Reading a minibinder's interface with an Hpt domain protein

The target is an Hpt domain-containing protein from Hoeflea, and the sequence used here may cover just one domain of it.

Target sequence: MANQMMNASKLEELPAEARERIETLRLLFIERSRGHLEQIQELLALRKLPGERGAADADLMTLAHSLVGTAGIFGFQALGEAAFRFENTVREEGYSEAEFASAMADLLDQIKAME

The starting design, a 65-residue minibinder: NNDADDASDSRRKLFEEIMYVLKIIARIFKALEEEEDEEDEEDLEEELDEAFDKLERLMRAYQSQ

This is the structural model for those sequences.
Amino acid sequence: MANQMMNASKLEELPAEARERIETLRLLFIERSRGHLEQIQELLALRKLPGERGAADADLMTLAHSLVGTAGIFGFQALGEAAFRFENTVREEGYSEAEFASAMADLLDQIKAME
Amino acid sequence: NNDADDASDSRRKLFEEIMYVLKIIARIFKALEEEEDEEDEEDLEEELDEAFDKLERLMRAYQSQ
């Protein structure tokens, strides 16, 4: 089961100072995660070049990993799940390009949907 | 005396730990804004993941009080 740290009732139990700081961090998380879109596009282009796929996919996995542990805290459960699925896809030996494309599309959709 | 004081103390300590971890996370985000070295940025990302893991555990404990 995904770790659910923040829900409306539990967040309301925290003092206002903590809630304000968490909201600030949520905005920073959104900004940073959306900032990765350009980097992801560059890595997607790089992976098409001969000999570059392994390194590009490792870098993409690192970007996805940064999202897995944190998205759920800020209420982006689907983003965290898409990042986890993408990370697992690339980690498995012999993943197909169709599996990669499906997981990457889902991840990109979730990053773009953040509000 | 003990039961009521223990519950209040536990929640206060968890709140203080949560606030401290939130401060650490904010400092890491600031450092990531300034860092351009890929190796140092990767280290900061790892520290950020660890800090968020700790925050998750603390908030879960707080919610169960």
């Amino acid at each position: 089961m995904a770790n659910q740290m923040m829900n409306a009732s539990k967040l309301e139990e925290l003092p206002a100072e903590a809630r304000e700081r968490i909201e600030t961090l949520r905005l920073l998380f959104i900004e940073r995660s959306r900032g990765h879109l350009e980097q992801i596009q560059e890595l997607l282009a790089l992976r098409k070049l001969p000999g570059e796929r392994g390194a590009a996919d490792a870098d993409l996995m690192t970007l996805a990993h940064s999202l897995v542990g944190t998205a759920g805290i800020f209420g982006f459960q689907a983003l965290g799940e898409a990042a986890f699925r993408f990370e697992n896809t690339v980690r498995e030996e012999g993943y197909s390009e169709a599996e990669f494309a499906s997981a990457m599309a889902d991840l990109l959709d979730q990053i773009k949907a953040m509000e | 005396n003990n039961d009521a004081d223990d519950a209040s103390d536990s929640r206060r300590k968890l709140f203080e730990e949560i606030m401290y971890v939130l401060k650490i996370i904010a400092r890491i985000f600031k450092a990531l804004e300034e860092e351009e070295d890929e190796e140092d940025e990767e280290d900061l990302e790892e520290e950020l993941d660890e800090a968020f893991d700790k925050l998750e555990r603390l908030m879960r404990a707080y919610q169960s009080q």

The site is mostly helical. It offers the target's nonpolar L14, P15, A18, I22, L25, L28, F29, I73 and F74, alongside charged residues such as K10, R21 and R32. The binder's first helix runs from target P15 to R32. Its second helix supplies E41 and E45 for salt bridges to target R32, and F52 for contact with target T70, I73 and F74.

Nothing here is measured: both the structures and the effect of each mutation come from computational prediction. Every step mutates the binder and is compared with the parent sequence, the best design up to that point.

Step 1 changes F to G at position 29 and E to M at position 56, and the variant ranks lower. The binder's F29 lies against target L25, L28, F29 and R32, while its E56 only grazes the target. The variant cannot be placed with confidence. Glycine removes the ring and tends to destabilize helices, a likely cost, though the two mutations cannot be separated.

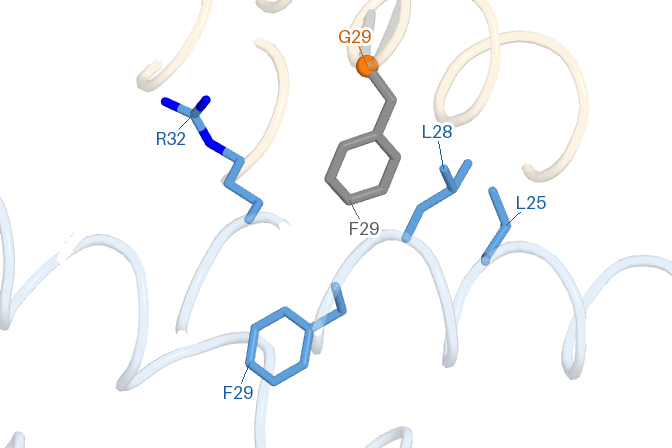
F to G at position 29, overlaid on the earlier pose, with the old side chain in gray, the new residue in orange and target L25, L28, F29 and R32 in blue. Here and below, any dashes link polar atoms that lie close in one sampled model; the text follows the consensus of the predictions, so the two can differ.

Step 2 combines E to M at position 33 with Y to F at position 62. The pair is computed to be unfavorable. Binder E33 has marginal contact with target L28, and binder Y62 rests on target L14. Both replacements are less polar and might seem to suit leucine neighbors, so the old contacts do not explain the result, and no reliable pose emerges.

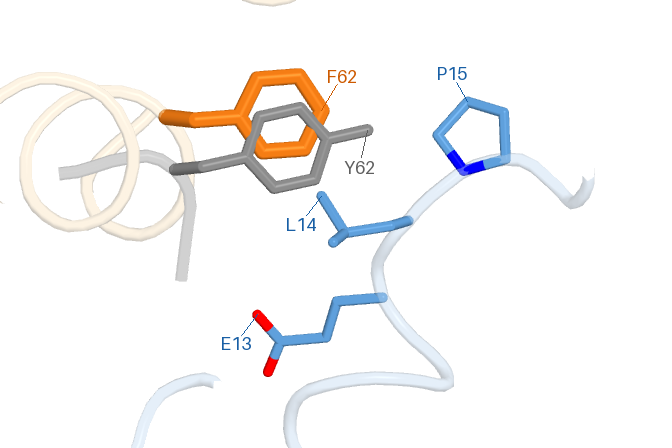
Y to F at position 62, with target E13, L14 and P15.

In step 3, I to Y at position 25, the modelled interaction gets weaker. The binder's isoleucine meets target L25, and with tyrosine the placement becomes uncertain. A long ring with a polar tip may fit poorly where a compact, branched side chain sits.

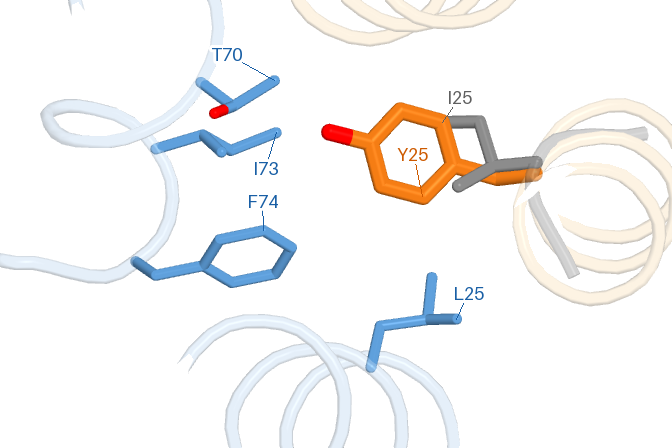
I to Y at position 25, with target L25, T70, I73 and F74.

Step 4 makes L to G at position 22 and Y to F at position 62, a combination disfavored by the calculation. Binder L22 touches target A18, R21, I22 and L25. Glycine has no side chain to offer them, and the model settles on no pose. The phenylalanine beside target L14 also appears in step 2, however, so glycine cannot take all the blame.

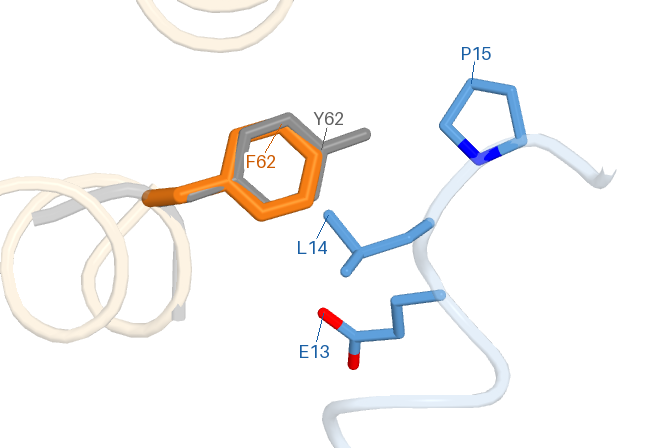
Y to F at position 62, overlaid on the earlier pose, with target E13, L14 and P15.

With L to K at position 55 and Y to E at position 62, step 5 is predicted to bind more weakly. Binder L55 brushes target I73, and binder Y62 covers target L14. The new arrangement is unresolved, but both mutations put charge beside nonpolar surface, where shedding water is probably costly.

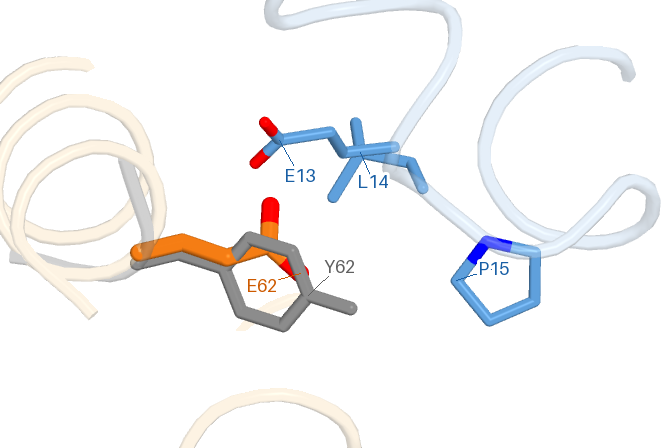
Y to E at position 62, overlaid on the earlier pose, with target E13, L14 and P15.

Step 6, L to M at position 55 alone, ranks lower. Methionine keeps the nonpolar character, yet the complex has no dependable pose. The leucine's faint contact with target I73 hardly accounts for this; its shape may matter within the binder itself.

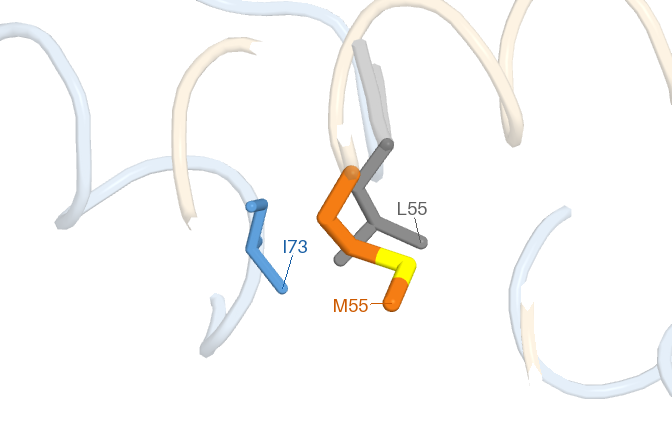
L to M at position 55, with target I73.

Step 7 pairs F to N at position 15 with E to D at position 45 and is computed to be unfavorable. In the parent sequence, F15 lies on target P15 and E45 pairs with target R32. Asparagine gives up the ring, and aspartate keeps the charge but shortens its reach. Either could matter, and there is no trustworthy structure to tell them apart.

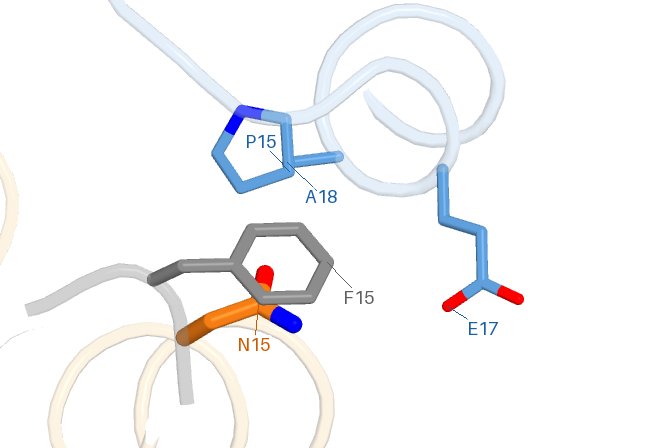
F to N at position 15, with target P15, E17 and A18.

Step 8 introduces L to F at position 55, and the calculation disfavors it. A larger side chain might extend the light contact with target I73, but the model cannot position this variant reliably. Taken with the lysine and methionine variants, this suggests that leucine's particular shape suits the position.

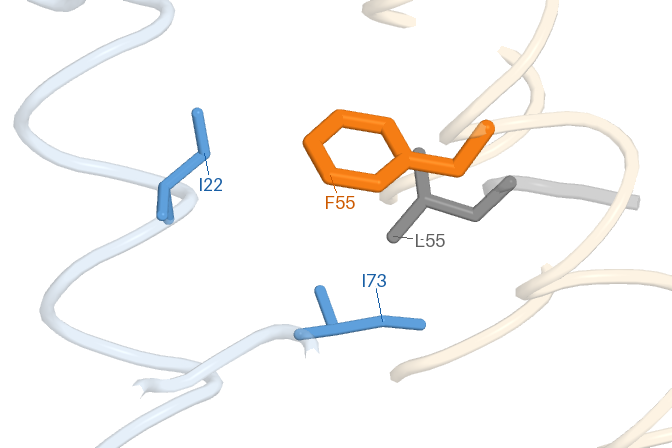
L to F at position 55, with target I22 and I73.

For step 9, L to Y at position 32, the modelled interaction gets weaker. The binder's leucine leans on target R32, the arginine also held by binder E41 and E45. Aromatic rings can pair well with arginine, but here the pose is left in doubt, perhaps because the ring crowds this cluster.

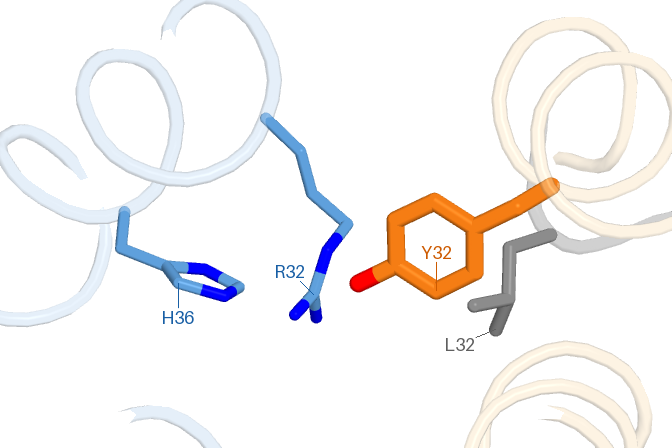
L to Y at position 32, with target R32 and H36.

Step 10 changes R to Q at position 11 and L to Q at position 22, and it is predicted to bind more weakly. Binder R11 scarcely reaches target E13, whereas binder L22 sits among target A18, R21, I22 and L25. The variant drops a positive charge and puts an amide on a largely nonpolar patch. With no clear pose, the cause stays open.

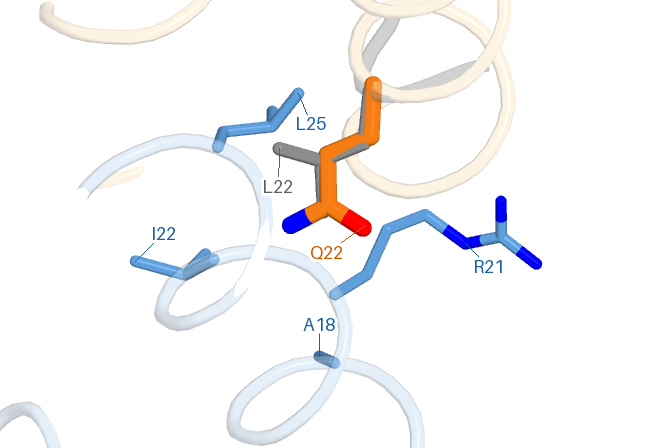
L to Q at position 22, overlaid on the earlier pose, with target A18, R21, I22 and L25.

Step 11, E to K at position 45 with Y to D at position 62, ranks lower. Lysine would face target R32 with a like charge in place of a salt bridge, and aspartate would replace the ring on target L14. Both are plausible penalties, although the binder's placement is too uncertain to confirm either.

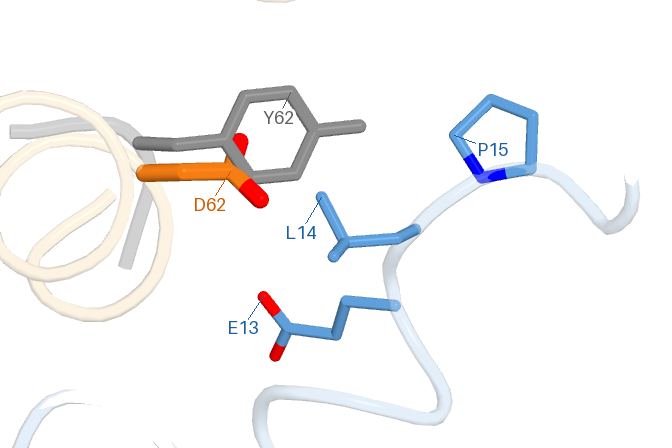
Y to D at position 62, overlaid on the earlier pose, with target E13, L14 and P15.

Step 12 makes F to Y at position 29, and the modelled interaction gets much stronger. Tyrosine keeps the same target partners, L25, L28, F29 and R32. Farther away, binder M59 gains contact with target K10, and binder R60 comes close to that lysine despite their like charges. The added hydroxyl may suit the polar edge near target R32, but no new hydrogen bond appears, and the contacts do not explain so large a gain. This variant becomes the parent sequence.

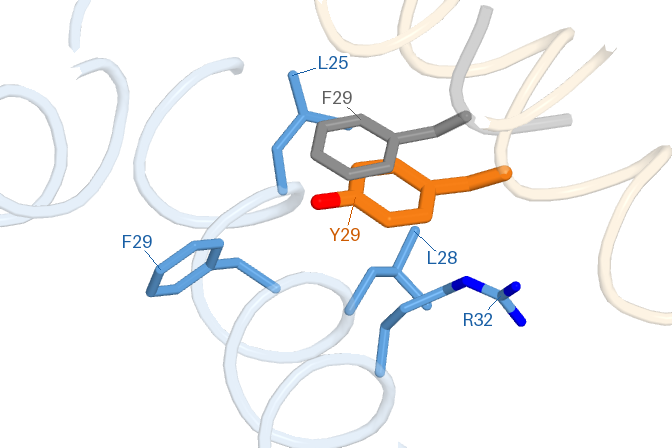
F to Y at position 29, with target L25, L28, F29 and R32.

Step 13 combines L to S at position 22 with Q to L at position 63 and is favored by the calculation. Position 22 gives up target A18 and I22, keeping R21. At position 63, glutamine's hydrogen bond to the target K10 backbone goes, but leucine keeps contact with target K10 and E13 and adds the nonpolar M6 and L14. That broader packing may outweigh the losses, though neither mutation is tested alone.

Other contacts shift too. Binder F15 reaches target A18, binder L55 moves from target I73 to I22, and binder M59 leaves target K10 and L14. Binder E33 nears the like-charged target E31. Both mutations join Y29 in the parent sequence.

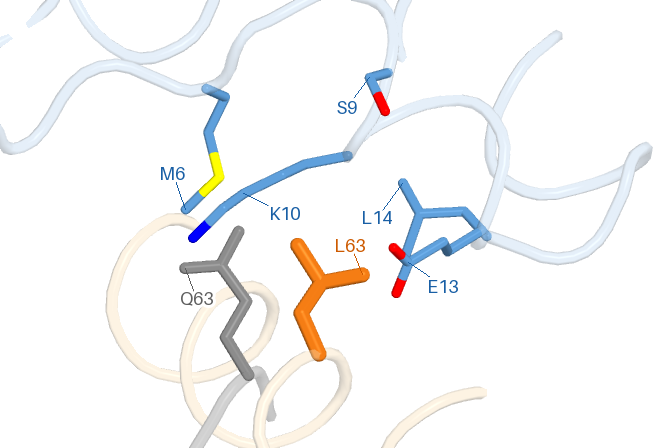
Q to L at position 63, with target M6, S9, K10, E13 and L14.

Step 14 makes F to W at position 15, S to A at position 22, M to K at position 59 and R to E at position 60. It ranks far lower, and the binder adopts a different pose. Position 15 moves from target P15, E17 and A18 to L28, F29 and R32. Position 59 leaves target M6, I22 and I73 for T24, L25 and a hydrogen bond to the R21 backbone. Position 22 trades target R21 for a light touch on L25 and I73, and position 60 has no lasting partner. Charge on methionine's nonpolar patch, or tryptophan's bulk, may drive the move.

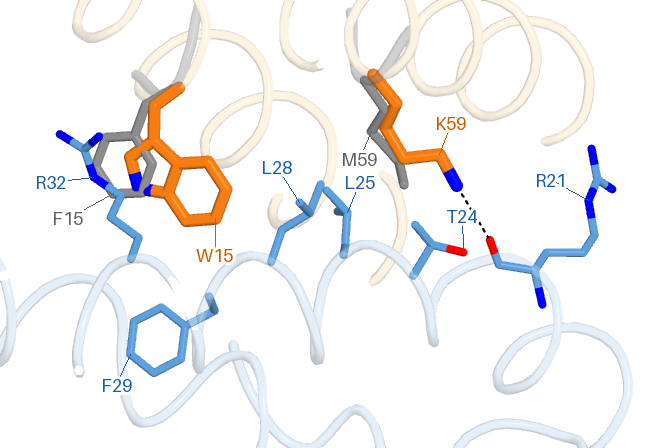
F to W at position 15 and M to K at position 59, with the old binder overlaid on the new pose beside target R21, T24, L25, L28, F29 and R32.

Step 15 brings L to Q at position 32, E to W at position 45, D to S at position 49 and L to Y at position 63. The set is computed to be strongly unfavorable. It alters the packing and a salt bridge at target R32, the hydrogen bond from binder D49 to target S66, and the leucine contact around target M6 and L14. No convincing pose remains, and no single cause stands out.

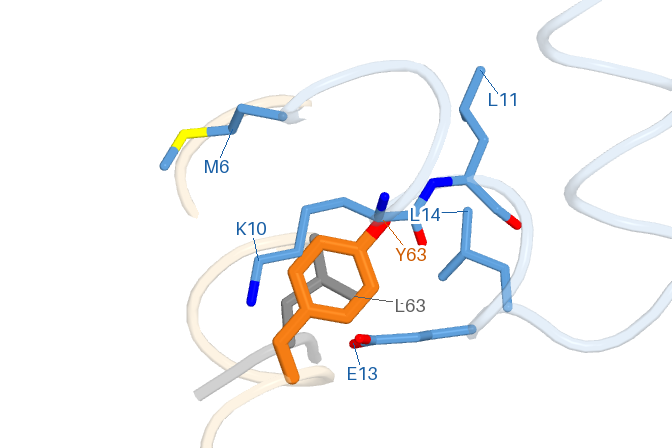
L to Y at position 63, with target M6, K10, L11, E13 and L14.

Step 16, L to Y at position 32 with E to D at position 41, is predicted to bind much more weakly. The tyrosine still contacts target R32, but the shorter aspartate only skims it, losing the salt bridge. Binder D49 also switches its hydrogen bond from target S66 to H65. The lost bridge probably contributes, though the tyrosine is disfavored on its own in step 9.

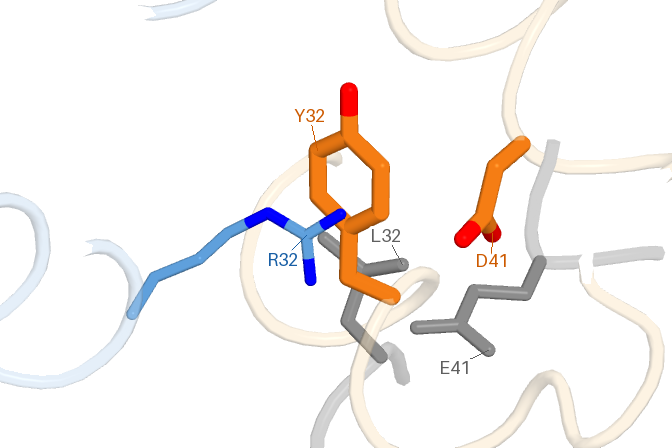
L to Y at position 32 and E to D at position 41, with target R32.

In step 17 the mutations are S to A at position 22, E to D at position 41, E to Y at position 45 and L to F at position 55. The modelled interaction gets far weaker. The parent's residues contact target R21, R32 and I22, while the variant has no well-defined placement. Changing both glutamates at target R32 is a likely cost, as is the phenylalanine already disfavored in step 8.

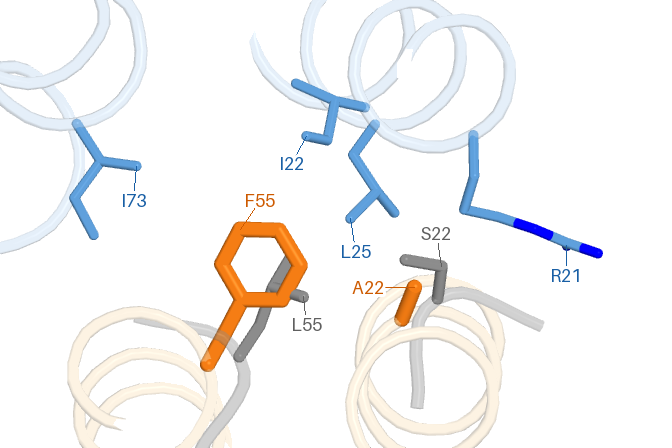
L to F at position 55 and S to A at position 22, with target R21, I22, L25 and I73.

Step 18 makes F to H at position 15, A to E at position 26, E to R at position 56 and R to Q at position 60. The result is computed to be favorable. Where alanine only grazes target L25 and L28, binder E26 forms a salt bridge with target R21. Binder H15 keeps target P15 but releases E17 and A18. Position 56 stays on target I73, position 60 stays loosely near target Q4 and M6, and binder Y29 loses target F29. The new bridge is an appealing explanation, but the gain belongs to the group, and all four mutations are kept.

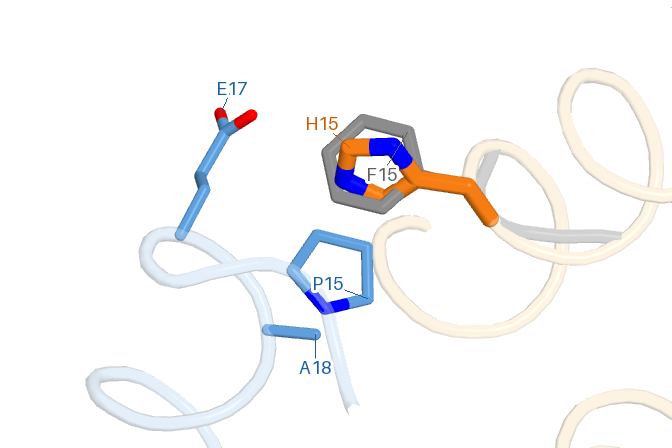
F to H at position 15, with target P15, E17 and A18.

This variant is the best overall, carrying the mutations of steps 12, 13 and 18. It ranks far higher than the start, and its interface is predicted with confidence.

Final sequence: NNDADDASDSRRKLHEEIMYVSKIIERIYKALEEEEDEEDEEDLEEELDEAFDKLRRLMQAYLSQ

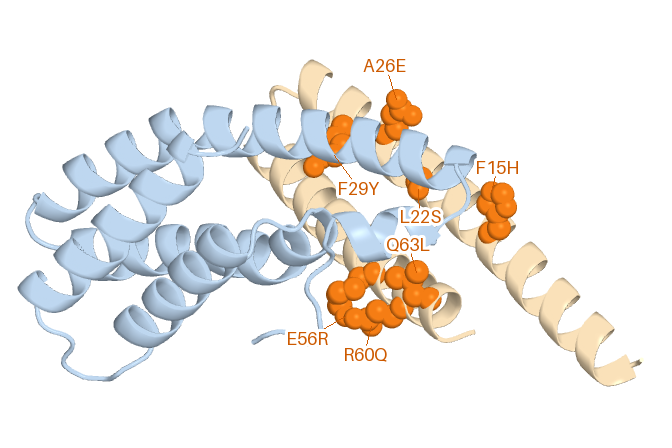
The final complex, with the target in pale blue, the binder in pale orange and side chains that differ from the start as orange spheres.

The predictions favor a binder that covers this target's nonpolar surface and meets its arginines with glutamates. Tyrosine at binder position 29, against target L28 and R32, is the one gain traced to a single mutation. Target R32 also takes leucine at position 32 and full-length acids at 41 and 45. In the best design, binder E26 pairs with target R21 and binder D49 hydrogen-bonds to target S66.

The favored packing puts binder I25 on target L25, L55 on target I22, Y62 on target L14 and P15, and L63 on target M6 and L14. Binder M19, F52 and M59 add further nonpolar contact, though the first two are never varied. Position 15 accepts a phenylalanine or histidine ring, and position 22 can hold serine, at least alongside L63.

The calculations argue against tyrosine at 25 or 32 and against methionine or phenylalanine at 55. With less certainty, since these mutations come in groups, they also disfavor glycine at 22 or 29, charge at 55, 59 or 62, and shortening or removing the acids that face target R32.